The target is the GntR-type helix-turn-helix domain of the transcriptional repressor NanR from Salmonella paratyphi A.

Target sequence: KKLSEMVEEELEQMIRRHEFGEGEQLPSERELMAFFNVGRPSVREALAALKRKGLVQINNGERARVSRP

Starting minibinder sequence: MLLERVLGIIRRAGRDASPELRRRAERAARRMLRIAKRNIAAPAAPGEPPTPASPPPDLRDPEVIRTFAKLFSKSLRSNFPALFAGQ

Structure prediction before any mutation:
Amino acid sequence: KKLSEMVEEELEQMIRRHEFGEGEQLPSERELMAFFNVGRPSVREALAALKRKGLVQINNGERARVSRP
Amino acid sequence: MLLERVLGIIRRAGRDASPELRRRAERAARRMLRIAKRNIAAPAAPGEPPTPASPPPDLRDPEVIRTFAKLFSKSLRSNFPALFAGQ
């Protein structure tokens, strides 16, 4: 299993458990890299996957944010 | 203080758990924090210019502490499910 998929799954579970609430910003890419001990490409790929699932929104220059339903 | 926050979570969740299980979880939390601090201090990847889009996290910032505590709690639940049984 790819590192990005592991990060994606962990973040998805946290979102579904409301550890990050609707509209709340996720940790920065640097924070996620540090916590999961993975490189930036893995974090970016995980966030892109969550965006494709409609779970997060990514605005230019801003951290990813949990989507509102 | 992030470490104190995470240790409090372990001690509260594992109030009825064996001391050995609590100590194993505390050691894991300390190791994860040491790794995170090293990763935060690391420069940009070799051969890449620094990216200004995201400043380094400040582990003294209450918002950063809250965010990391959420991540540590999730990791601890996955790695030490017996500690969190009943919650």

All structures and binding effects described here are computed, and none has been measured.

Trial 1 makes the replacement P52G in a loop of the starting binder, which has no reliable placement on the target and so no contacts to assign. Predicted affinity is essentially unchanged. The glycine variant cannot be placed either, which suggests that loosening the loop here is not enough to establish an interface. The starting design remains the parent, the best design so far and the basis for the next trial.

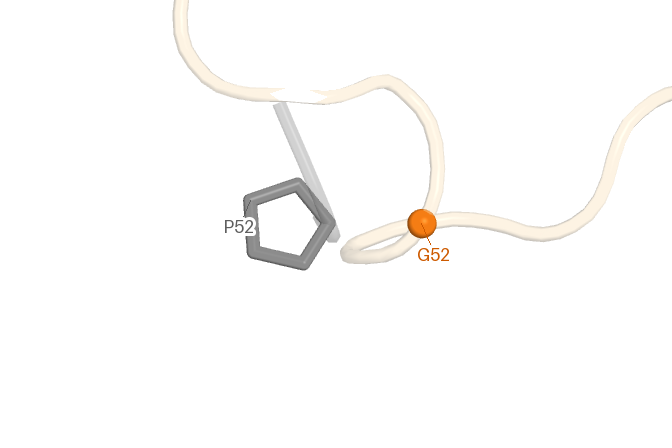
P52G, with the old binder overlaid on the new pose and no target residue near enough to draw; close-ups show old side chains in gray, new ones in orange and target residues in blue. These views use one predicted model apiece and draw its polar contacts as dashes; a bond that most other predictions lack is treated as absent in the text.

Trial 2 combines A36F in binder helix 2 with V64Y in helix 3, again at positions with no assignable partners. Computed binding goes down. The binder's placement is still uncertain, so no contacts explain why the added aromatic rings fare poorly.

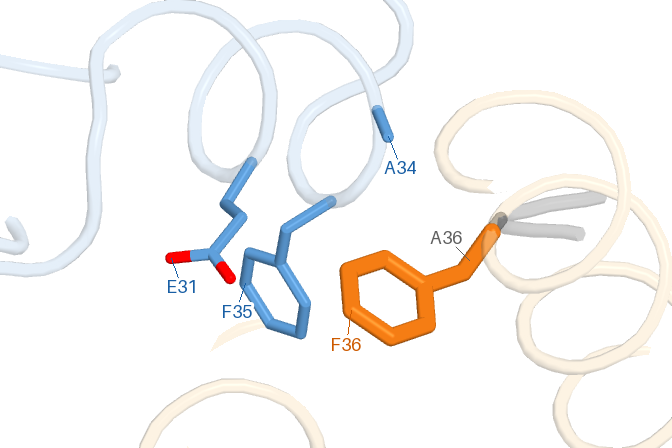
A36F beside target E31, A34 and F35.

Trial 3 tests P43Q alone, replacing a helix 2 proline whose contacts are likewise undefined. Predicted affinity is much higher, and this variant becomes the parent. The binder now takes a definite position, with Q43 lying against target R30 and hydrogen bonding to both its backbone and its side chain. Glutamine offers hydrogen-bonding groups that proline lacks, and removing the proline may also let this end of the helix form more regularly.

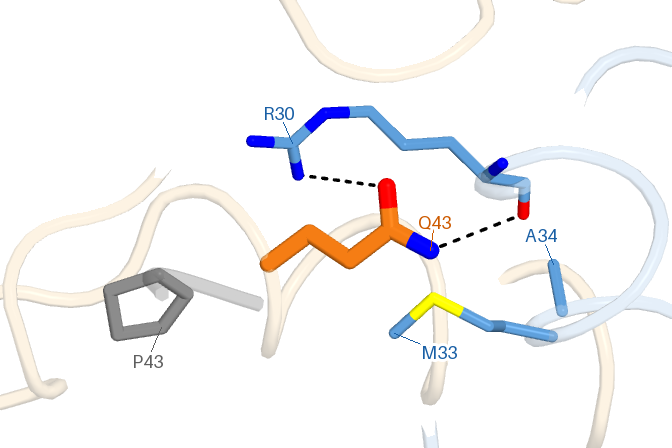
P43Q with target R30, M33 and A34.

Trial 4 brings together T51S and P56Y in the loop and K74L in helix 3. In the parent, T51 hydrogen bonds to target R30 and P56 grazes it, while K74 forms a salt bridge with target E10, hydrogen bonds to Q13 and rests against Q13 and M14. The modelled interaction gets weaker. S51 has no lasting partner, Y56 leans on target R30, and L74 meets target M14 and E19. Elsewhere, binder E48 gains a salt bridge with target R40, but binder M32 and L71 lose touch with target F35 and F36, respectively. The added contacts apparently do not repay the lost polar bonds and hydrophobic packing.

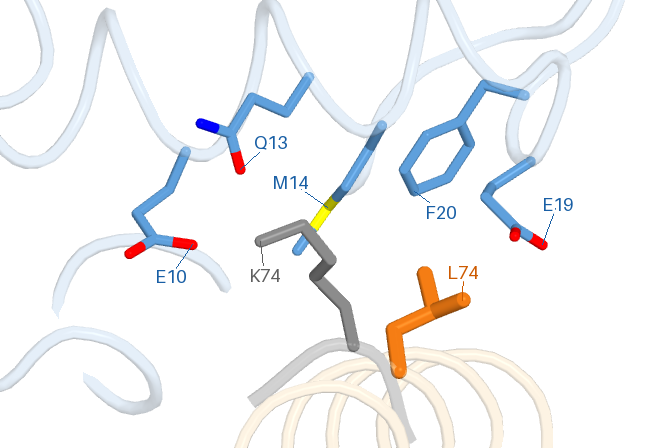
K74L among target E10, Q13, M14, E19 and F20.

Trial 5 pairs P56F with K70W. P56 only brushes target R30, whereas K70, in helix 3, hydrogen bonds to the backbone of target E19, lies along F20 and forms a salt bridge with E24. The pair is predicted to destabilize the complex greatly. Both rings find a surface, F56 on target R30 and W70 on target M14, E19 and F20, but the lysine's polar bonds disappear, as does the bond from binder Q43 to the side chain of target R30. Hydrophobic bulk is probably a poor substitute for a positive charge beside this acidic patch, although P56F may share the blame.

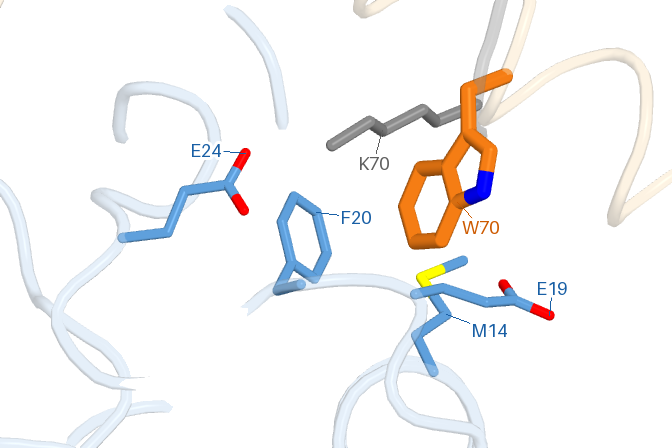
K70W with target M14, E19, F20 and E24.

In trial 6 the replacements are I40Y and K74R. I40 sits in helix 2 against target A34, and K74 engages target E10, Q13 and M14. Computed binding falls steeply, and the binder no longer has a dependable position. Arginine keeps the charge, so the trouble may lie in its larger head group or in a tyrosine crowding the helix's approach to target A34.

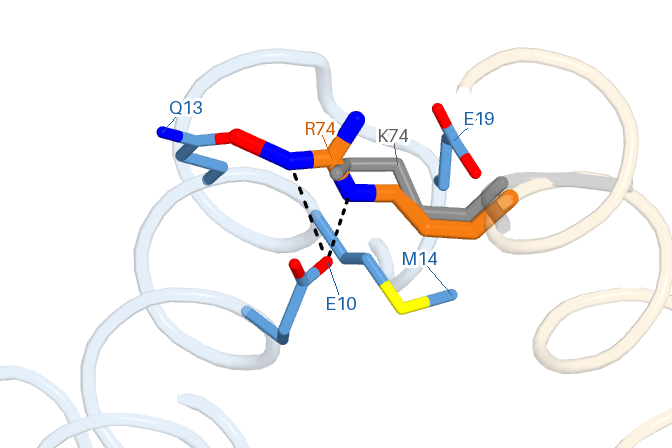
K74R near target E10, Q13, M14 and E19.

Trial 7 makes only M32R, at a helix 2 methionine that rests on target F35. Predicted affinity is much lower. With no trustworthy bound arrangement, the arginine's contacts cannot be read. One inference is that this particular parent depends on the methionine's nonpolar contact and cannot absorb the cost of a charge beside the ring.

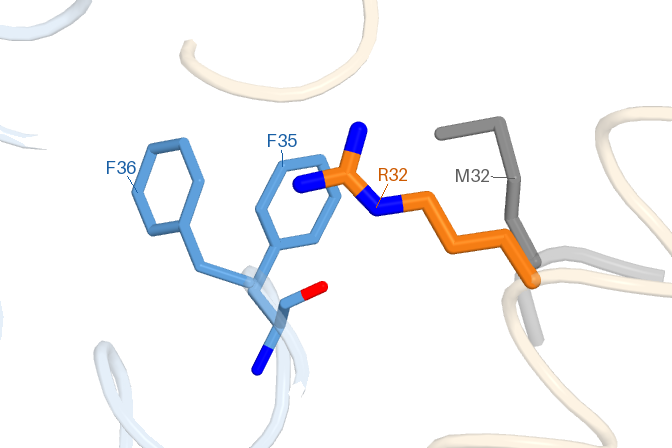
M32R, overlaid on the parent's pose, with target F35 and F36.

Trial 8 spreads I35V, S54M and F72N across helix 2, the loop and helix 3. I35 contacts target N37, S54 hydrogen bonds to target R30 through both backbone and side chain, and F72 lies against target F35. The modelled interaction becomes far weaker, leaving the docking unresolved. Loss of the serine hydroxyl and loss of the aromatic ring are both plausible causes, and the shorter valine cannot be excluded.

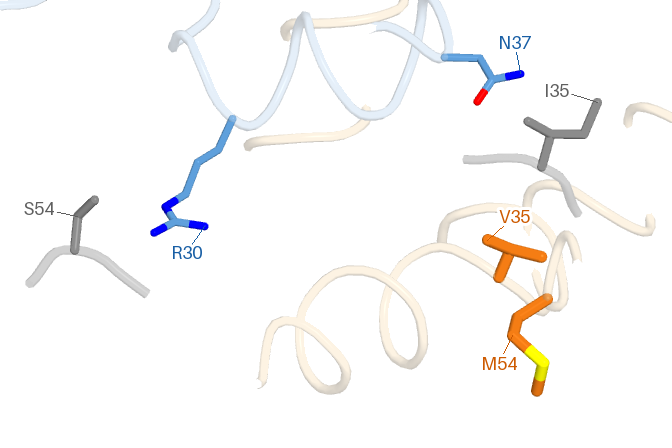
S54M and I35V, overlaid on the parent's pose, with target R30 and N37.

Trial 9 combines Q43F, F68W and K70N. Q43 bonds to target R30, F68 in helix 3 covers target E31 and F35, and K70 reaches target E19, F20 and E24. Together they are predicted to destabilize the complex severely, and no clear binding mode survives. Phenylalanine cannot make glutamine's side-chain hydrogen bonds, tryptophan needs more room, and asparagine lacks lysine's reach and charge. Any of these could contribute.

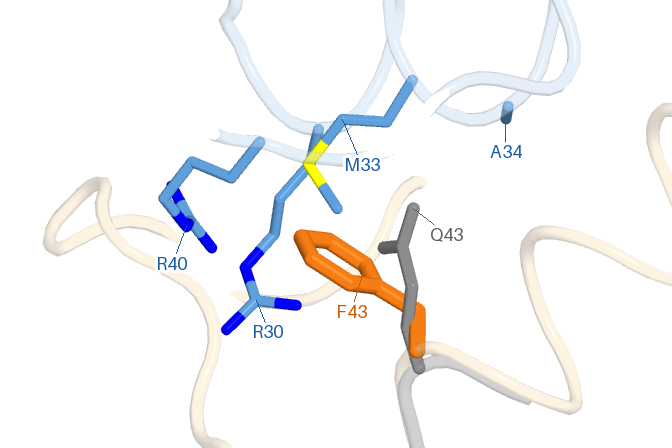
Q43F, overlaid on the parent's pose, with target R30, M33, A34 and R40.

Trial 10 introduces P57V, F68Y and K70Q. Loop residue P57 rests on target R30 and E31, F68 on target E31 and F35, and K70 holds its salt bridge with target E24. Predicted affinity is lower. V57 keeps the proline's partners, while Y68 hydrogen bonds to the backbone of target E31 but leaves F35. Q70 retains the contacts with target E19 and F20 without the salt bridge. Losing the ring contact and the charge pair may explain the decline, though binder Q43 also gives up a hydrogen bond to target R30.

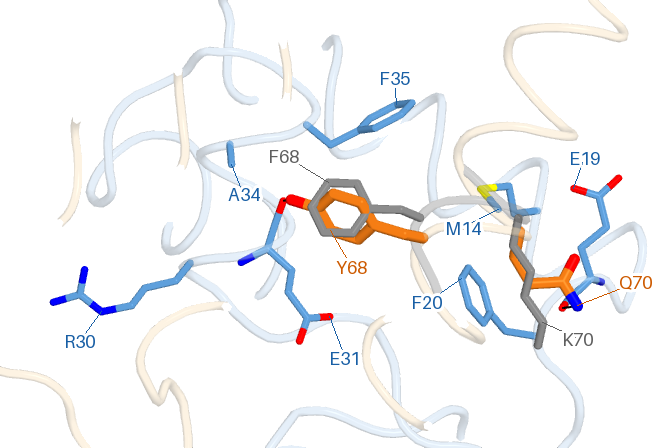
K70Q and F68Y with target M14, E19, F20, R30, E31, A34 and F35.

Trial 11 applies F68N and K70M to the ring that covers target E31 and F35 and the lysine that pairs with target E24. Computed binding goes down sharply. The variant cannot be positioned with confidence, but its chemistry suggests a double mismatch, with a small polar residue facing an aromatic surface and an uncharged one facing an acid.

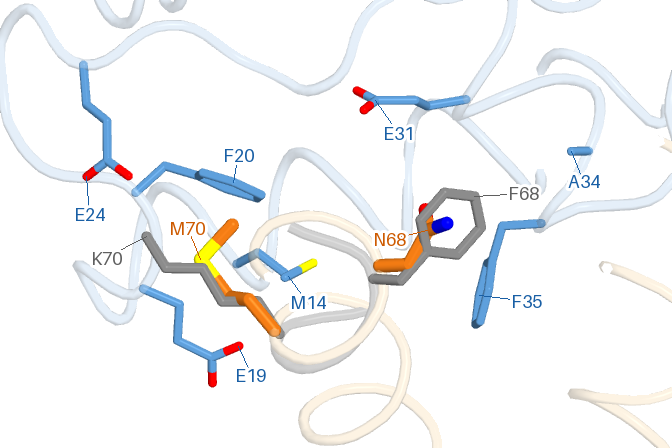
F68N and K70M, overlaid on the parent's pose, with target M14, E19, F20, E24, E31, A34 and F35.

Trial 12 changes neighbors in helix 3 through K74H and S75P. K74 bonds to target E10 and Q13, and S75 makes only glancing contact with target F35. The modelled interaction gets much weaker, and the new contacts are too uncertain to describe. Proline probably disturbs the helix, and histidine may be too short or rigid to reach the lysine's partners.

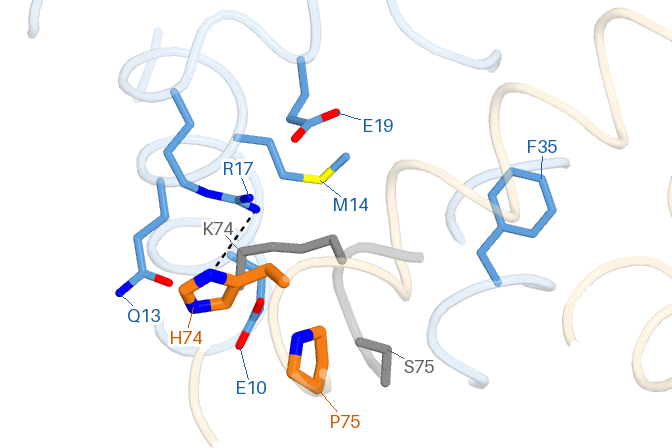
K74H and S75P with target E10, Q13, M14, R17, E19 and F35.

Trial 13 stays in helix 3 with F68N, L71Q and F72V. All three original residues touch target F35, and L71 also nestles among target M14, P27 and F36. Predicted affinity is far lower, with no settled placement. These residues appear to form the hydrophobic center of the interface, and making them polar or smaller together would remove much of its buried nonpolar surface.

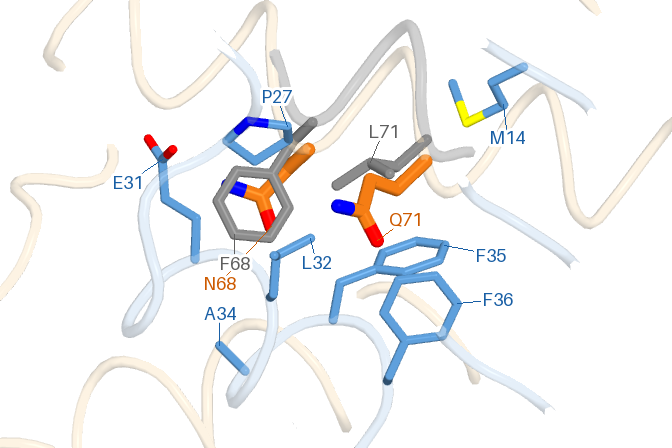
L71Q and F68N, overlaid on the parent's pose, with target M14, P27, E31, L32, A34, F35 and F36.

Trial 14 pairs A36I in helix 2 with S73R in helix 3. A36 scarcely reaches target A34, and S73 has no regular partner. Computed binding goes up, and both replacements pass into the new parent. I36 fits against target A34 and F35, while R73 only skims target E19. Binder S75 also closes on target F35, although binder N39, I40 and Q43 each give up some contact. Better filling of the space beside target F35 is the likeliest reason, but A36I is not tested alone. Set beside the phenylalanine of trial 2, in a different parent, this tentatively points to a medium-sized side chain at position 36.

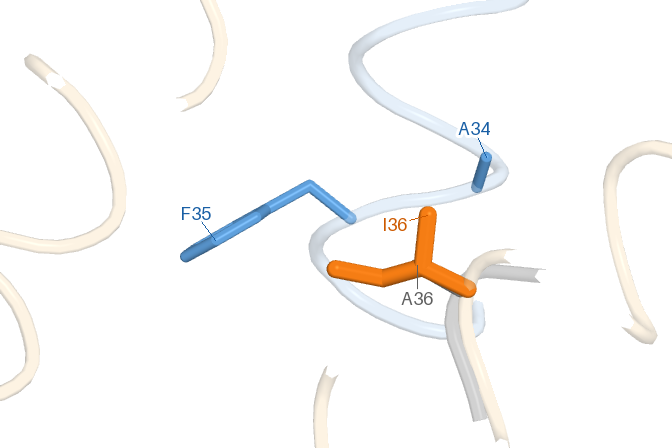
A36I beside target A34 and F35.

Trial 15 makes P55L, K70S and F72M. Loop residue P55 lightly touches target R30, K70 engages target E19, F20 and E24, and F72 meets target F35. The combination is predicted to destabilize the complex strongly. L55 remains marginal, S70 holds no persistent contact, and M72 only grazes target F35. Helix 2 also loses packing at binder M32, I35 and I36, suggesting that a poorer grip by helix 3 can loosen its neighbor.

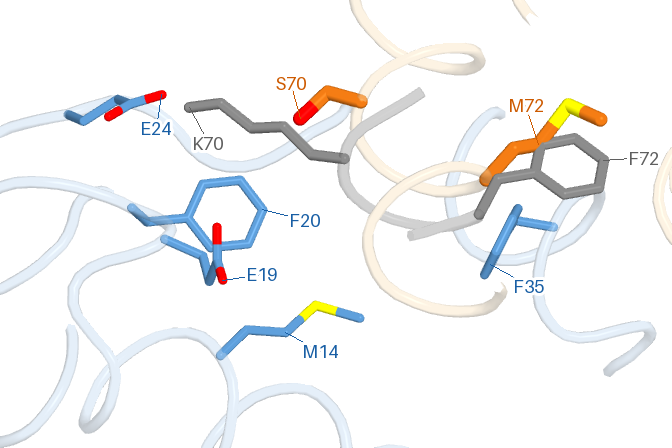
K70S and F72M with target M14, E19, F20, E24 and F35.

Trial 16 consists of L21A and I35L in helix 2 and V64T in helix 3. L21 makes no sustained contact, I35 lies against target N37, and V64 just reaches target E31. Computed binding stays about level, so the parent is retained. Each new residue behaves much like the old one, and binder Q43 regains a hydrogen bond to target R30. The replacements are probably tolerated because they are either peripheral or conservative.

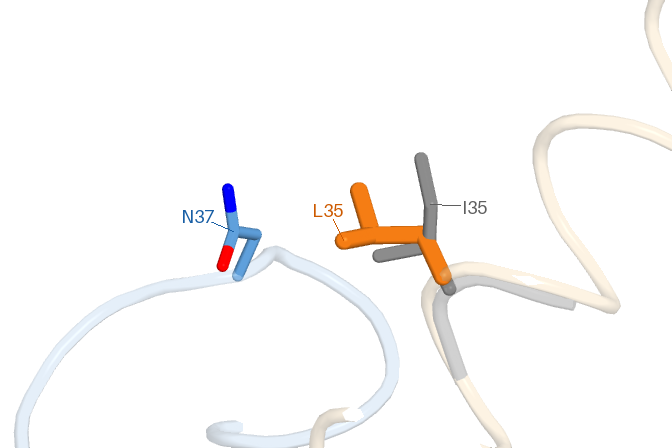
I35L beside target N37.

Trial 17 combines M32R, P57V and K74Q. M32 rests on target F35 and P57 on target R30 and E31, while K74 has its salt bridge with target E10 and its contacts with Q13 and M14. The modelled interaction gets stronger, and all three replacements are carried forward. R32 lies along target F35 and adds a hydrogen bond to its backbone, and V57 preserves the loop's contacts. Q74 hydrogen bonds to target E10, Q13 and R17 while still touching M14. Binder S78 gains a hydrogen bond to target E10, and the backbones of binder Q43 and E48 gain bonds to target R30.

A glutamine amide both donates and accepts hydrogen bonds, which may suit a site holding an acid and an arginine, but no replacement can be credited alone. M32R by itself greatly lowers predicted affinity in trial 7, so its effect seems to depend on context, perhaps on binder I36 one helical turn away or on its companions here.

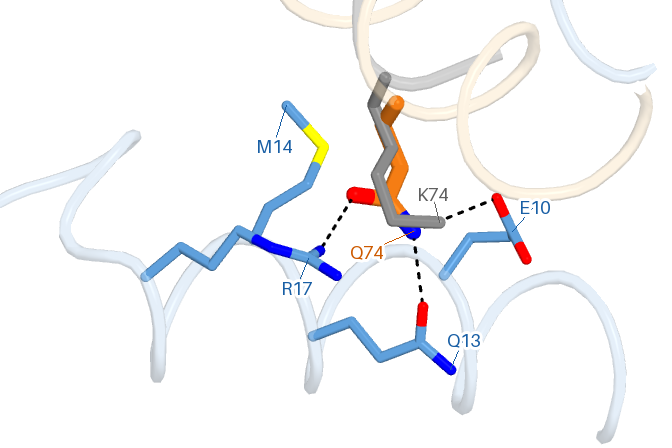
K74Q among target E10, Q13, M14 and R17.

Trial 18 tests N39Q in helix 2, where the asparagine touches target A34 and hydrogen bonds to its backbone and to target N37. Predicted affinity hardly moves, and the parent stays. Q39 loses the backbone bond, but lies against both target residues and keeps the bond to N37. The longer amide seems to make a roughly even trade.

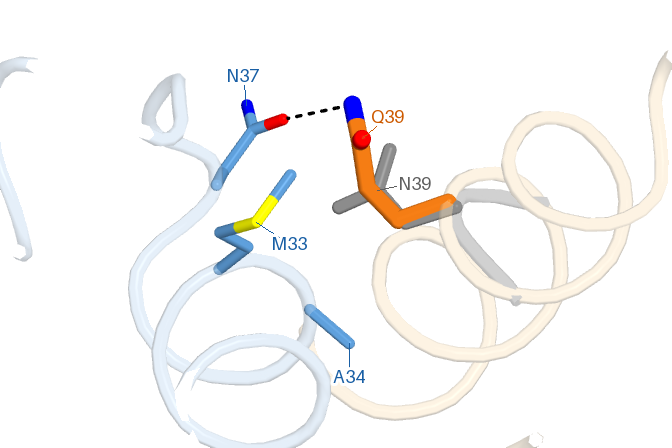
N39Q with target M33, A34 and N37.

Trial 19 joins E48K in the loop with T67V in helix 3. E48 forms a salt bridge with target R40 and bonds through its backbone to target R30, and T67 sits against target P27. The modelled interaction is about as strong as before, and neither replacement is kept. K48 retains the backbone bond without the salt bridge, and the similarly shaped V67 still meets target P27. The charge pair with target R40 therefore appears to matter little, unless the valine offsets its loss.

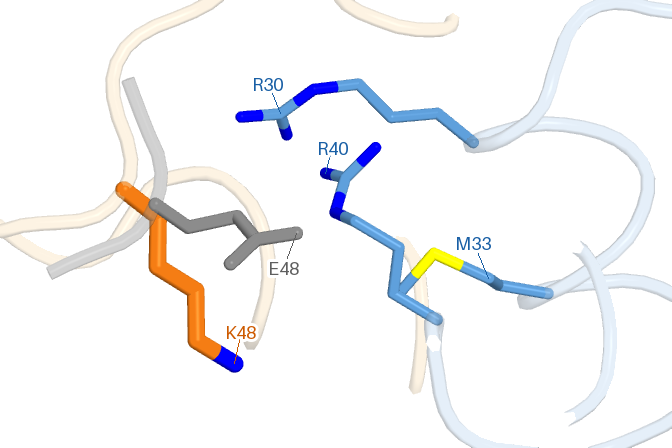
E48K with target R30, M33 and R40.

The best design overall is that of trial 17, with far higher predicted affinity than the start. It carries M32R, A36I, P43Q, P57V, S73R and K74Q.

Its sequence: MLLERVLGIIRRAGRDASPELRRRAERAARRRLRIIKRNIAAQAAPGEPPTPASPPVDLRDPEVIRTFAKLFRQSLRSNFPALFAGQ

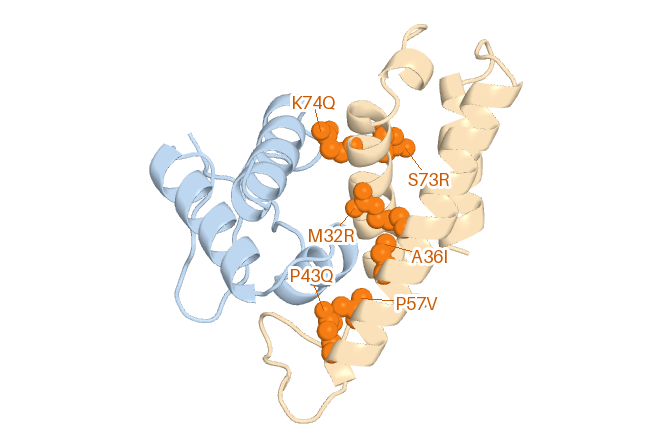
The whole final complex, with the target in pale blue, the binder in pale orange and side chains that differ from the start as orange spheres.

The predictions favor a binder that surrounds target F35 with nonpolar surface. Binder F68, L71 and F72 supply it from helix 3, with L71 also reaching target M14, P27 and F36, and a medium-sized aliphatic residue such as I36 adds to it from helix 2. Position 32 can cover the same ring with methionine or, in a suitable background, arginine.

Around this center, the predictions favor specific polar partners. Glutamine at binder position 43, facing target R30, is the only replacement that raises computed binding on its own, and the following loop holds the same arginine largely through the backbones of E48, P49 and S54. Position 70 is best left as lysine, whose length and charge suit target E19, F20 and E24. Every variant replacing it has lower predicted affinity, though each carries other replacements too. Position 74 appears to want a flexible hydrogen-bonding side chain, glutamine or lysine, facing target E10 and Q13.

Binder positions 21, 35, 39, 48, 64 and 67 look more forgiving. The predictions argue against proline at 43 or within helix 3, against shrinking the hydrophobic center or making it polar, and against trading the polar partners around it for hydrophobic bulk.